User: Let's work through a designed minibinder, one set of substitutions at a time. The target is the growth inhibitor PemK from Arcobacteraceae, possibly a single domain of it: MNILQYNIYTFNSENSEEMIYAVVLSPNEMNEVLKTVIVAPLCNQCDITPTTFLIDDITRVRLDQITTIEKINVDNYIAKINDSQIQKIKNTLDEMLIK
The starting binder is: NSASDILNLMLNMMIAGIKQGIGAEDAIRRLESLLRQMEKEGLVDEDYEELQQILREAEEYAANNDPDDVESPELKAILAKAKAVLERVKARLQ

Here is the predicted structure of the unmutated complex.
Amino acid sequence: MNILQYNIYTFNSENSEEMIYAVVLSPNEMNEVLKTVIVAPLCNQCDITPTTFLIDDITRVRLDQITTIEKINVDNYIAKINDSQIQKIKNTLDEMLIK
Amino acid sequence: NSASDILNLMLNMMIAGIKQGIGAEDAIRRLESLLRQMEKEGLVDEDYEELQQILREAEEYAANNDPDDVESPELKAILAKAKAVLERVKARLQ
């Protein structure tokens, strides 16, 4: 399965039978060549903060919990996010990490 | 996250996507993934079969039209049928 930036997937977890789900942040050029992708996990009930915010009516993205997952663990495609959601993620990452 | 939590996420995100406007290629990818998840959870019922038929309709549409066009009335009609089924499935999971 091709893993694409700003798409949402489920991933297998080696430490539990729980699936995790996350949005891919790494650019496709890296996603094509590396064993891993950089992701931000999603949640439905985590606290809203400047780095954890709604991407739809229910789902929150946790940009302070960015992690690396091996591509072999990808399970299923869920959705892709729209341009407005991407821009908010980009602006937040800029403030967190660049400035 | 349990299997039902993942299915609820997929349902919610697809319903939201239909409301916002998605193209046929995007809808097909989401429907395929959703049907696989429903099979994993043992939900191979009348709603599953209806979504399978809607997937075939979306695939036929994409074969003859631009799969990225989000404004097509024909695609919107197909996706309205999908949305109705997705709402039924969502209601049953509660």
């Amino acid at each position: 399965m091709n893993i694409l930036q700003y798409n949402i997937y489920t991933f297998n977890s080696e430490n539990s039978e729980e699936m995790i789900y996350a949005v891919v942040l790494s650019p496709n050029e890296m996603n094509e060549v590396l064993k891993t992708v950089i992701v931000a996990p999603l949640c439905n009930q985590c606290d809203i903060t400047p780095t954890t915010f709604l991407i739809d009516d229910i789902t929150r993205v946790r940009l302070d919990q960015i992690t690396t997952i091996e591509k072999i663990n990808v399970d299923n495609y869920i959705a892709k996010i729209n341009d407005s959601q991407i821009q908010k993620i980009k602006n937040t990452l800029d403030e967190m990490l660049i400035k | 996250n349990s299997a039902s939590d993942i299915l609820n996420l997929m349902l919610n995100m697809m319903i939201a996507g239909i409301k916002q406007g998605i193209g046929a290629e995007d809808a097909i990818r989401r429907l395929e993934s959703l049907l696989r998840q429903m099979e994993k959870e043992g939900l191979v019922d009348e709603d599953y079969e209806e979504l399978q038929q809607i997937l075939r309709e979306a695939e036929e549409y994409a074969a003859n039209n631009d799969p990225d066009d989000v404004e097509s009335p024909e695609l919107k009609a197909i996706l309205a049928k999908a949305k109705a089924v997705l709402e039924r499935v969502k209601a049953r999971l509660q």
How does it sit on the target?

Advisor: It uses two helices. On helix 1, I6, L9, M10 and M13 form a greasy stripe against the target's T10, M19, Y21, I78, I8, T59 and A79. Helix 2 is more polar: D26 hydrogen-bonds to target Y77, R29 to N7, S33 to N76 and the backbone of Y77, and R36 to N76, while K40 makes a salt bridge with D75. Just before helix 1, the backbone of binder N1 hydrogen-bonds to target E18. All structures and binding effects discussed here come from computation; none has been measured in a laboratory. This design is the current lead until a variant outranks it.

User: Start with D5E. D5 is on helix 1 and has no steady contact with the target. What does one more carbon do?

Advisor: The predicted effect is neutral, so D5 stays. E5 only just reaches target Y21. The charge is unchanged, and the added length seems to gain too little contact to matter.

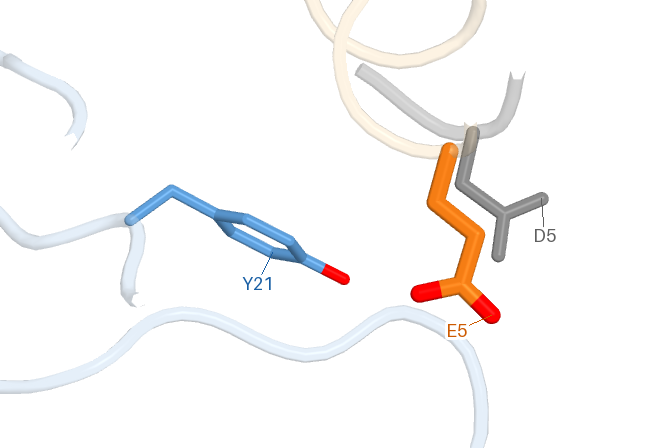
Close-up of D5E near target Y21, with the old side chain in gray, the new one in orange and the target in blue. Each close-up shows one of several predicted models, with close polar atoms joined by dashes; some don't hold up in repeat predictions, and the text doesn't count them.

User: Next is L11I, also on helix 1. L11 has no steady target contact either.

Advisor: Computed binding holds level, and the current lead is unchanged. I11 has no steady contact with the target, just like L11. Swapping one greasy side chain for another of the same size, away from the interface, probably gives the target nothing new to feel.

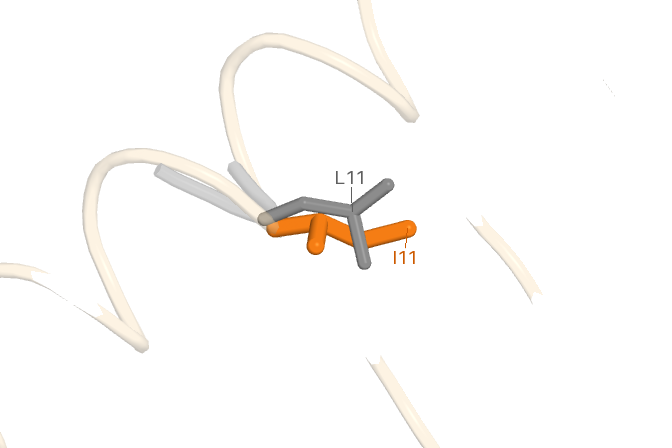
Close-up of L11I, where no target residue is close enough to be drawn.

User: Now four substitutions together: L9D, N12M, S33T and Q37P. L9 packs against target Y21 and I78, N12 lightly meets I58, S33 hydrogen-bonds to N76 and the backbone of Y77, and Q37 lightly meets N76.

Advisor: This variant is far inferior by the score and is dropped. The model doesn't settle on a trustworthy placement, so its new contacts can't be read. A charged D9 in a greasy spot is a plausible problem, as is a proline within helix 2, but the four changes can't be separated.

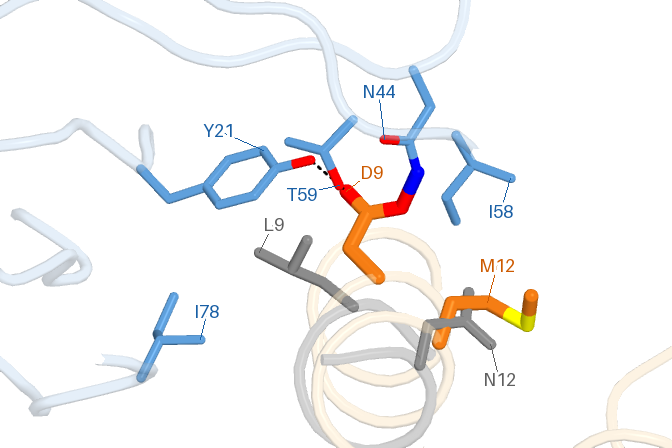
Close-up of L9D and N12M, with target residues Y21, N44, I58, T59 and I78 drawn.

User: What about E25D? E25 is on helix 2, without a steady target contact.

Advisor: The score barely registers it, so E25 remains. D25 has no steady contact either. The negative charge is kept and the position lies off the interface, which probably explains the lack of effect.

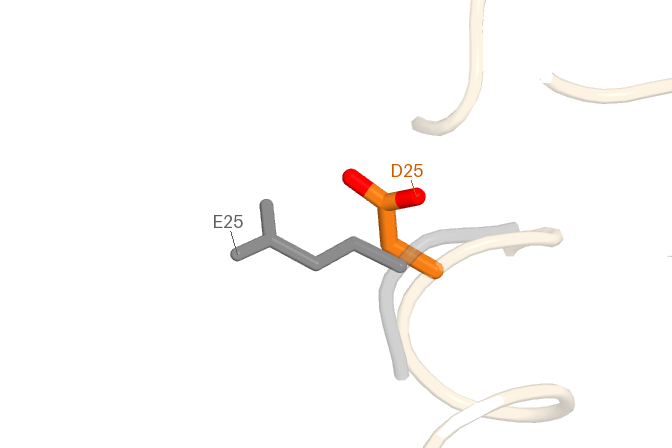
Close-up of E25D, where no target residue is close enough to be drawn.

User: Then M13F with R36K. M13 packs on target I8, T59 and A79, and R36 hydrogen-bonds to N76.

Advisor: Together they leave predicted binding about where it was, and neither is carried forward. F13 still packs on I8 and A79 but loses T59. K36 hydrogen-bonds to the backbone of D75 instead of to N76, and the binder's unchanged R29 picks up a hydrogen bond to target Y9. Gains and losses may roughly cancel, though the pair doesn't show what each substitution does alone.

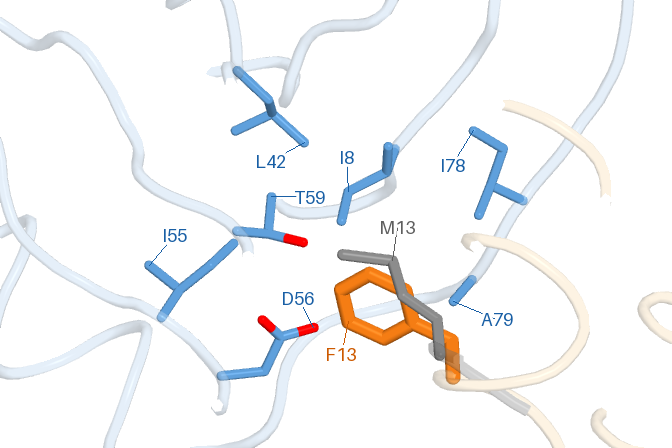
Close-up of M13F, with target residues including I8, I55, T59, I78 and A79 drawn.

User: Another pair: L9F and K40R. In the current lead, L9 packs on target Y21 and I78, and K40 makes a salt bridge with D75.

Advisor: This variant is predicted to stabilize the complex by a large margin. It becomes the current lead, carrying both F9 and R40. F9 now packs on I8, Y21, L42, I55, T59 and I78, while R40 keeps the salt bridge with D75. The likely reason is the larger aromatic ring filling a greasy pocket, since the contact at position 40 is of the same kind as before. Still, the two substitutions arrive together, so the credit isn't proven.

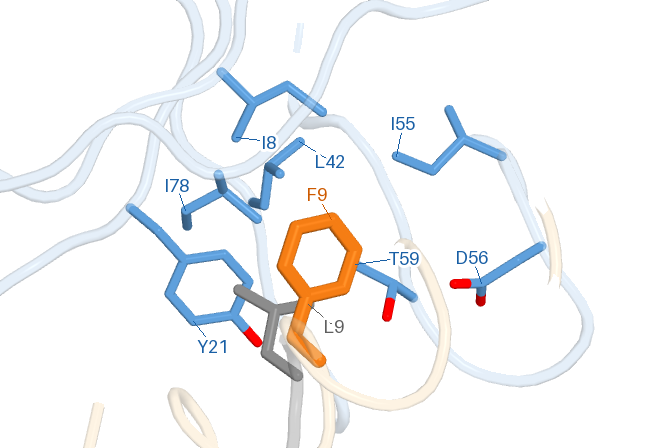
Close-up of L9F, with target residues I8, Y21, L42, I55, D56, T59 and I78 drawn.

User: On that new lead, take D5E, F9L, M10L and D26G. D5 lightly touches target Y21 and N44, F9 fills the pocket you just described, M10 packs on I78, and D26 hydrogen-bonds to and packs on Y77.

Advisor: Computed binding goes down sharply, and all four are discarded. E5 does gain a hydrogen bond to Y21 and packs on Y21 and N44. But L9 reaches only Y21, T59 and I78, and G26 has no steady contact at all; L10 still packs on I78. Losing the ring and the acidic side chain could both hurt, and the bundle doesn't say which matters more.

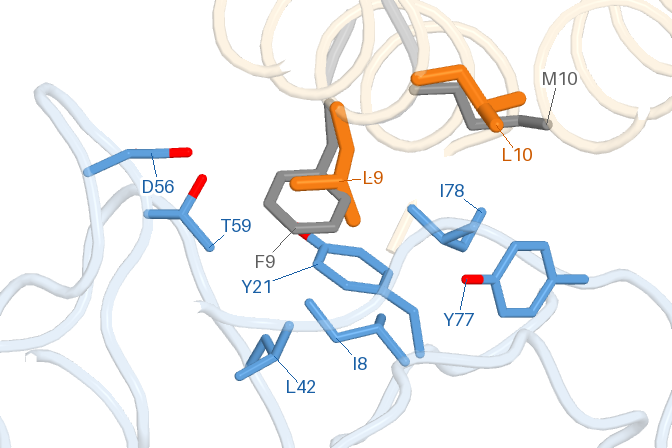
Close-up of F9L and M10L, with target residues including Y21, L42, T59, Y77 and I78 drawn.

User: Here is another group: S2N, S4R, D5E and Q20E. S2 and S4 have no steady target contact, D5 lightly meets Y21 and N44, and Q20 lightly meets N82.

Advisor: The predicted effect is positive, a plain gain, and all four substitutions join the current lead. N2 packs on target E18 and hydrogen-bonds to the backbone of M19. E5 hydrogen-bonds to Y21 and to the backbone of N44, and packs on both residues. R4 still has no steady contact, and E20 only brushes N82. The new polar contacts at positions 2 and 5 are the likeliest source, but nothing here isolates either one.

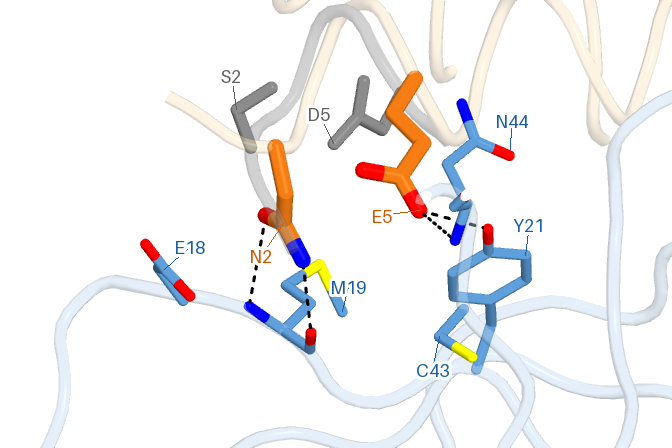
Close-up of D5E and S2N, with target residues E18, M19, Y21, C43 and N44 drawn.

User: Now S33E alone. S33 sits on helix 2, and its side chain hydrogen-bonds to the backbone of target Y77.

Advisor: It is predicted to destabilize the complex badly, so S33 stays. E33 packs on Y77 but no longer makes that hydrogen bond, although the binder's E20 gains one to target N82. A longer, charged side chain probably suits this close polar contact less well than a small hydroxyl.

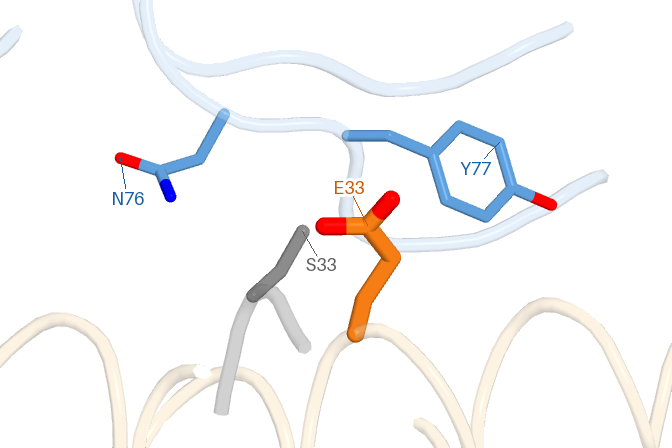
Close-up of S33E, with target residues N76 and Y77 drawn.

User: Next, N12R by itself. N12 is on helix 1 and makes no steady contact in the current lead.

Advisor: By the score this variant is superior, a plain improvement, and R12 is carried forward. It forms a salt bridge with target D56, packs on I58 and hydrogen-bonds to T59. Since this is the only substitution, the gain belongs to it. The simplest inference is that a long, positive side chain reaches an acidic residue that N12 left unused.

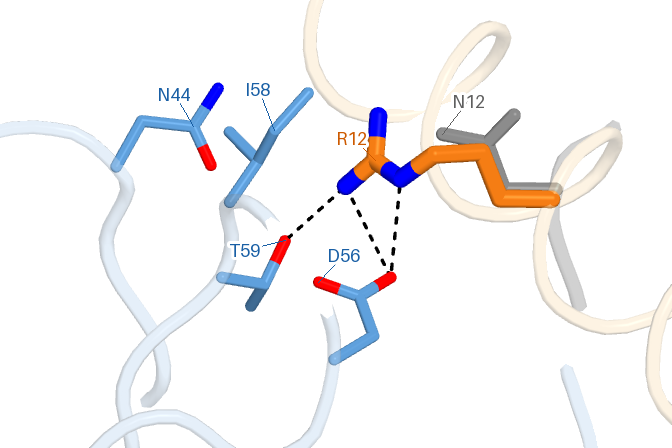
Close-up of N12R, with target residues N44, D56, I58 and T59 drawn.

User: Could N2R work in a similar way? N2 packs on target E18 and hydrogen-bonds to the backbone of M19.

Advisor: Computed binding drops a long way, and N2 is retained. R2 packs on target E17 and M19 and hydrogen-bonds to the backbone of E17. Elsewhere, E5 loses its contacts with Y21 and its packing on N44, while M10, M13 and R30 each gain a contact. Positive charge near acidic residues sounds favorable, so charge alone doesn't explain this result; the disturbance around E5 may be part of it.

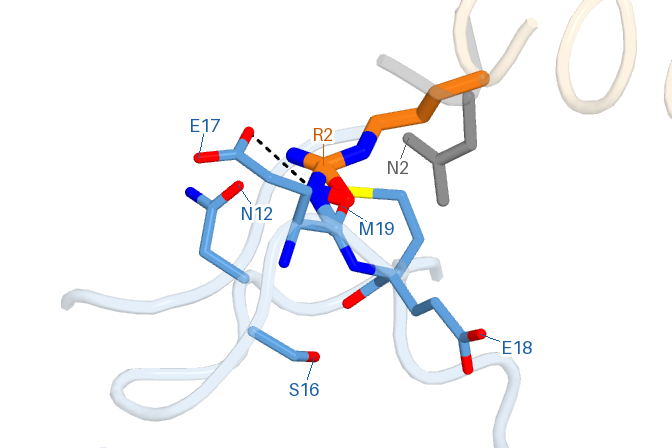
Close-up of N2R, with the old binder laid onto the new pose and target residues N12, S16, E17, E18 and M19 drawn.

User: Now D26H with R29K on helix 2. D26 hydrogen-bonds to target Y77 and packs on Y77 and K80; R29 packs on Y77.

Advisor: The predicted effect is negative, and the current lead stands. H26 has no steady contact, while K29 still packs on Y77. The loss of an acidic partner beside Y77 and K80 is the likelier cause, though the substitutions were paired.

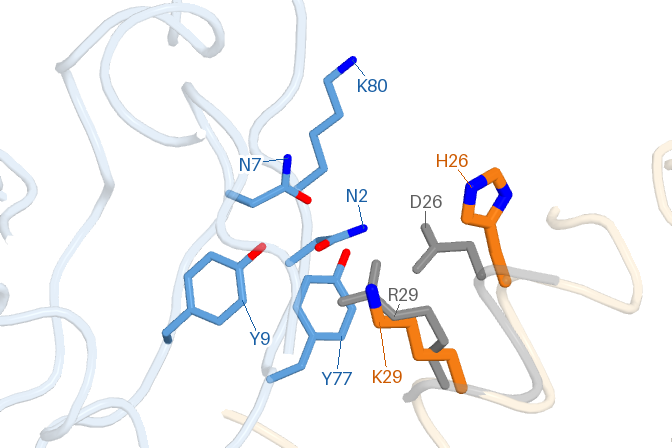
Close-up of R29K and D26H, with target residues N2, N7, Y9, Y77 and K80 drawn.

User: D26R tests that position alone. What happens when the acid near K80 becomes a base?

Advisor: The complex is predicted to be much less stable, so D26 is kept. R26 puts a positive charge close to the target's positive K80, and D26's contacts with Y77 are gone. N2 also stops packing on E18. Repulsion between like charges is the natural inference.

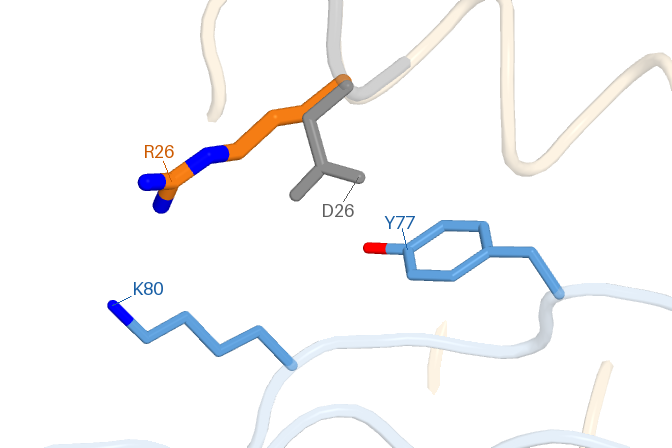
Close-up of D26R, with target residues Y77 and K80 drawn.

User: Consider F9L, R12N, R40K and V70T together. F9 fills the greasy pocket, R12 engages D56, I58 and T59, R40 pairs with D75, and V70 lies in a loop without steady contact.

Advisor: This variant is inferior by the score, and none of it is adopted. L9 keeps Y21, T59 and I78 but gives up I8, L42 and I55. N12 only grazes I58, K40 still pairs with D75, and T70 touches nothing steadily. The lost ring packing and the lost salt bridge to D56 are both reasonable suspects.

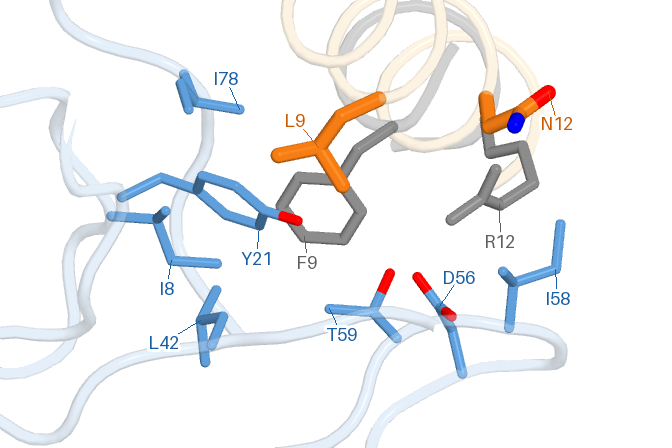
Close-up of F9L and R12N, with target residues including Y21, L42, D56, I58 and I78 drawn.

User: What of I6L and M10K? I6 packs on target T10, M19 and Y21, and M10 packs on I78.

Advisor: Computed binding goes down, and both original residues remain. L6 packs on Y21 and N76, leaving T10 and M19. K10 hydrogen-bonds to N76 and packs on N76 and I78. N2 and E5 also lose some contacts. The new polar contact evidently doesn't compensate in the model; the different shape of L6 may matter, but the pair leaves that open.

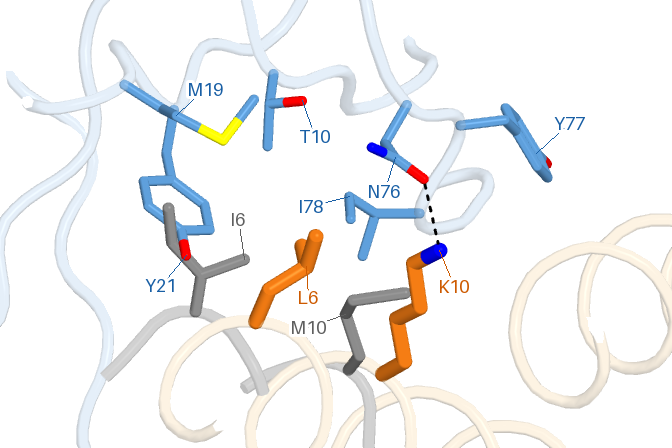
Close-up of I6L and M10K, with target residues T10, M19, Y21, N76, Y77 and I78 drawn.

User: Then I6V, R29H, R30K and R40Y. I6 has the contacts you just gave, R29 packs on Y77, R30 on Y77 and A79, and R40 makes the salt bridge with D75.

Advisor: A steep predicted loss follows, and the current lead is unchanged. V6 packs on M19 and Y21 but not T10, H29 keeps Y77, and K30 keeps only A79. Y40 packs on M19 in place of the salt bridge. Tyrosine has no positive charge to offer D75, which is one likely contributor among four substitutions.

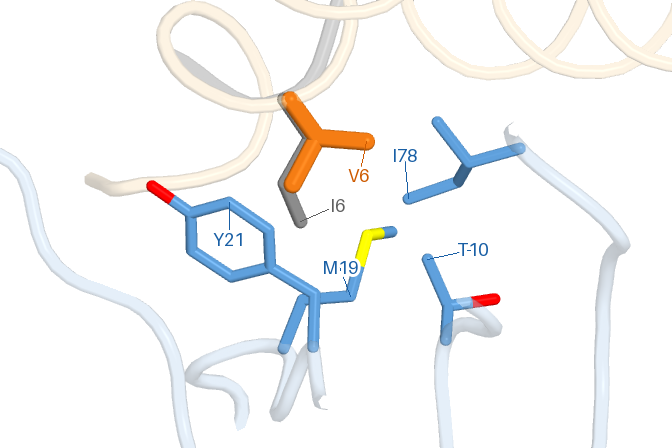
Close-up of I6V from the four-substitution variant, with target residues T10, M19, Y21 and I78 drawn.

User: Let's see I6V alone, then. It removes a single carbon from a residue packed on T10, M19 and Y21.

Advisor: Even alone, it is predicted to weaken the complex greatly, so I6 stays. V6 still packs on all three residues, and its backbone gains a hydrogen bond to Y21. However, E5 loses its own contacts with Y21, and N2 trades the backbone of M19 for that of E17. The smaller side chain may fill the site less well, but the contacts don't fully explain so large a drop.

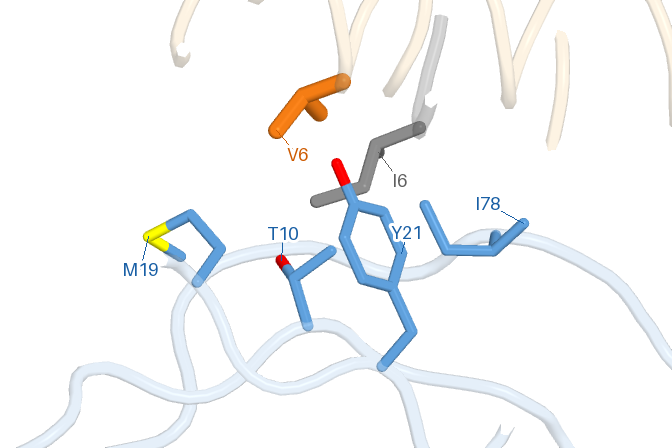
Close-up of I6V as a single substitution, with target residues T10, M19, Y21 and I78 drawn.

User: And E5R with R12Y? E5 hydrogen-bonds to Y21 and packs on Y21 and N44; R12 holds D56, I58 and T59.

Advisor: The score puts this variant far below the current lead, so E5 and R12 are both kept. R5 packs on target I20 instead of Y21 and N44. Y12 hydrogen-bonds to D56 and packs on D56 and I58, but the salt bridge is gone. Tyrosine can't supply arginine's positive charge, which may account for part of the loss; the share due to E5R is unknown.

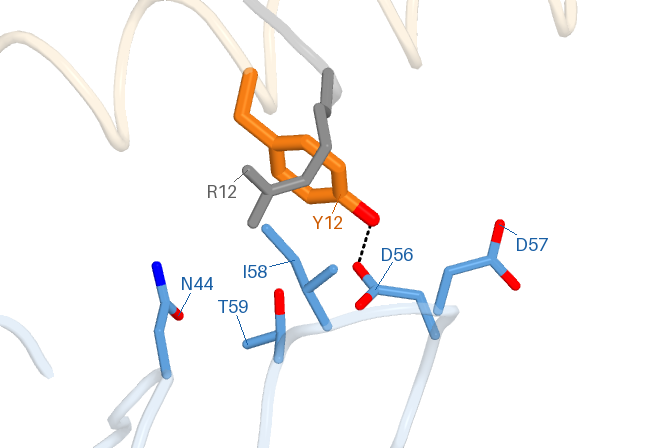
Close-up of R12Y, with target residues N44, D56, D57, I58 and T59 drawn.

User: Which design comes out on top overall?

Advisor: The variant with N12R added remains the best. Relative to the start it carries S2N, S4R, D5E, L9F, N12R, Q20E and K40R, and its predicted binding is far better. The final sequence is: NNAREILNFMLRMMIAGIKEGIGAEDAIRRLESLLRQMEREGLVDEDYEELQQILREAEEYAANNDPDDVESPELKAILAKAKAVLERVKARLQ

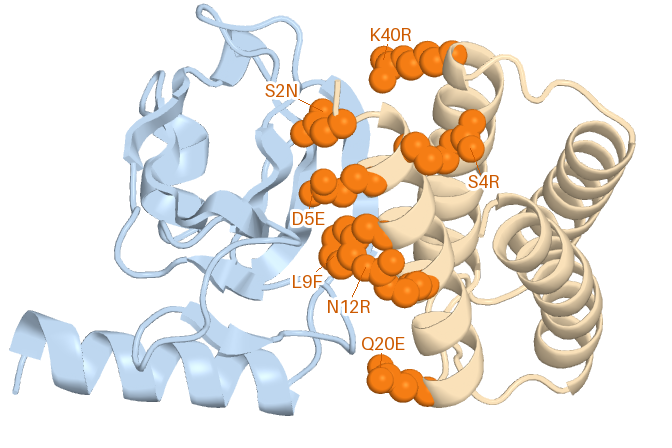
The whole final complex, with the target in pale blue, the binder in pale orange and the side chains that differ from the start as orange spheres.

User: So what does this target want from a binder?

Advisor: The predictions favor a greasy ridge on helix 1 with charges matched around it. Position 9 favors a large aromatic side chain among I8, Y21, L42, I55, T59 and I78; leucine, and especially aspartate, appear only in losing company there, though never alone. Position 6 favors isoleucine, since valine alone is costly. M10 and M13 add greasy contact, with less certain preferences: M13F came out level alongside another substitution.

Charge needs a specific partner. Position 12 favors arginine, facing D56. Position 40 suits a positive side chain, lysine or arginine, facing D75. Position 26 favors aspartate beside Y77 and K80, and a positive charge there is best avoided. Position 33 favors serine over glutamate. At position 2, asparagine is preferred to arginine despite the acidic residues nearby, so matching charges isn't a complete rule. Glutamate at position 5 looks useful alongside N2, but made no difference alone in the starting design.

Finally, mild substitutions at positions 11 and 25, away from the target, change little. The predictions favor spending effort where side chains meet the target, and testing substitutions singly when the cause matters.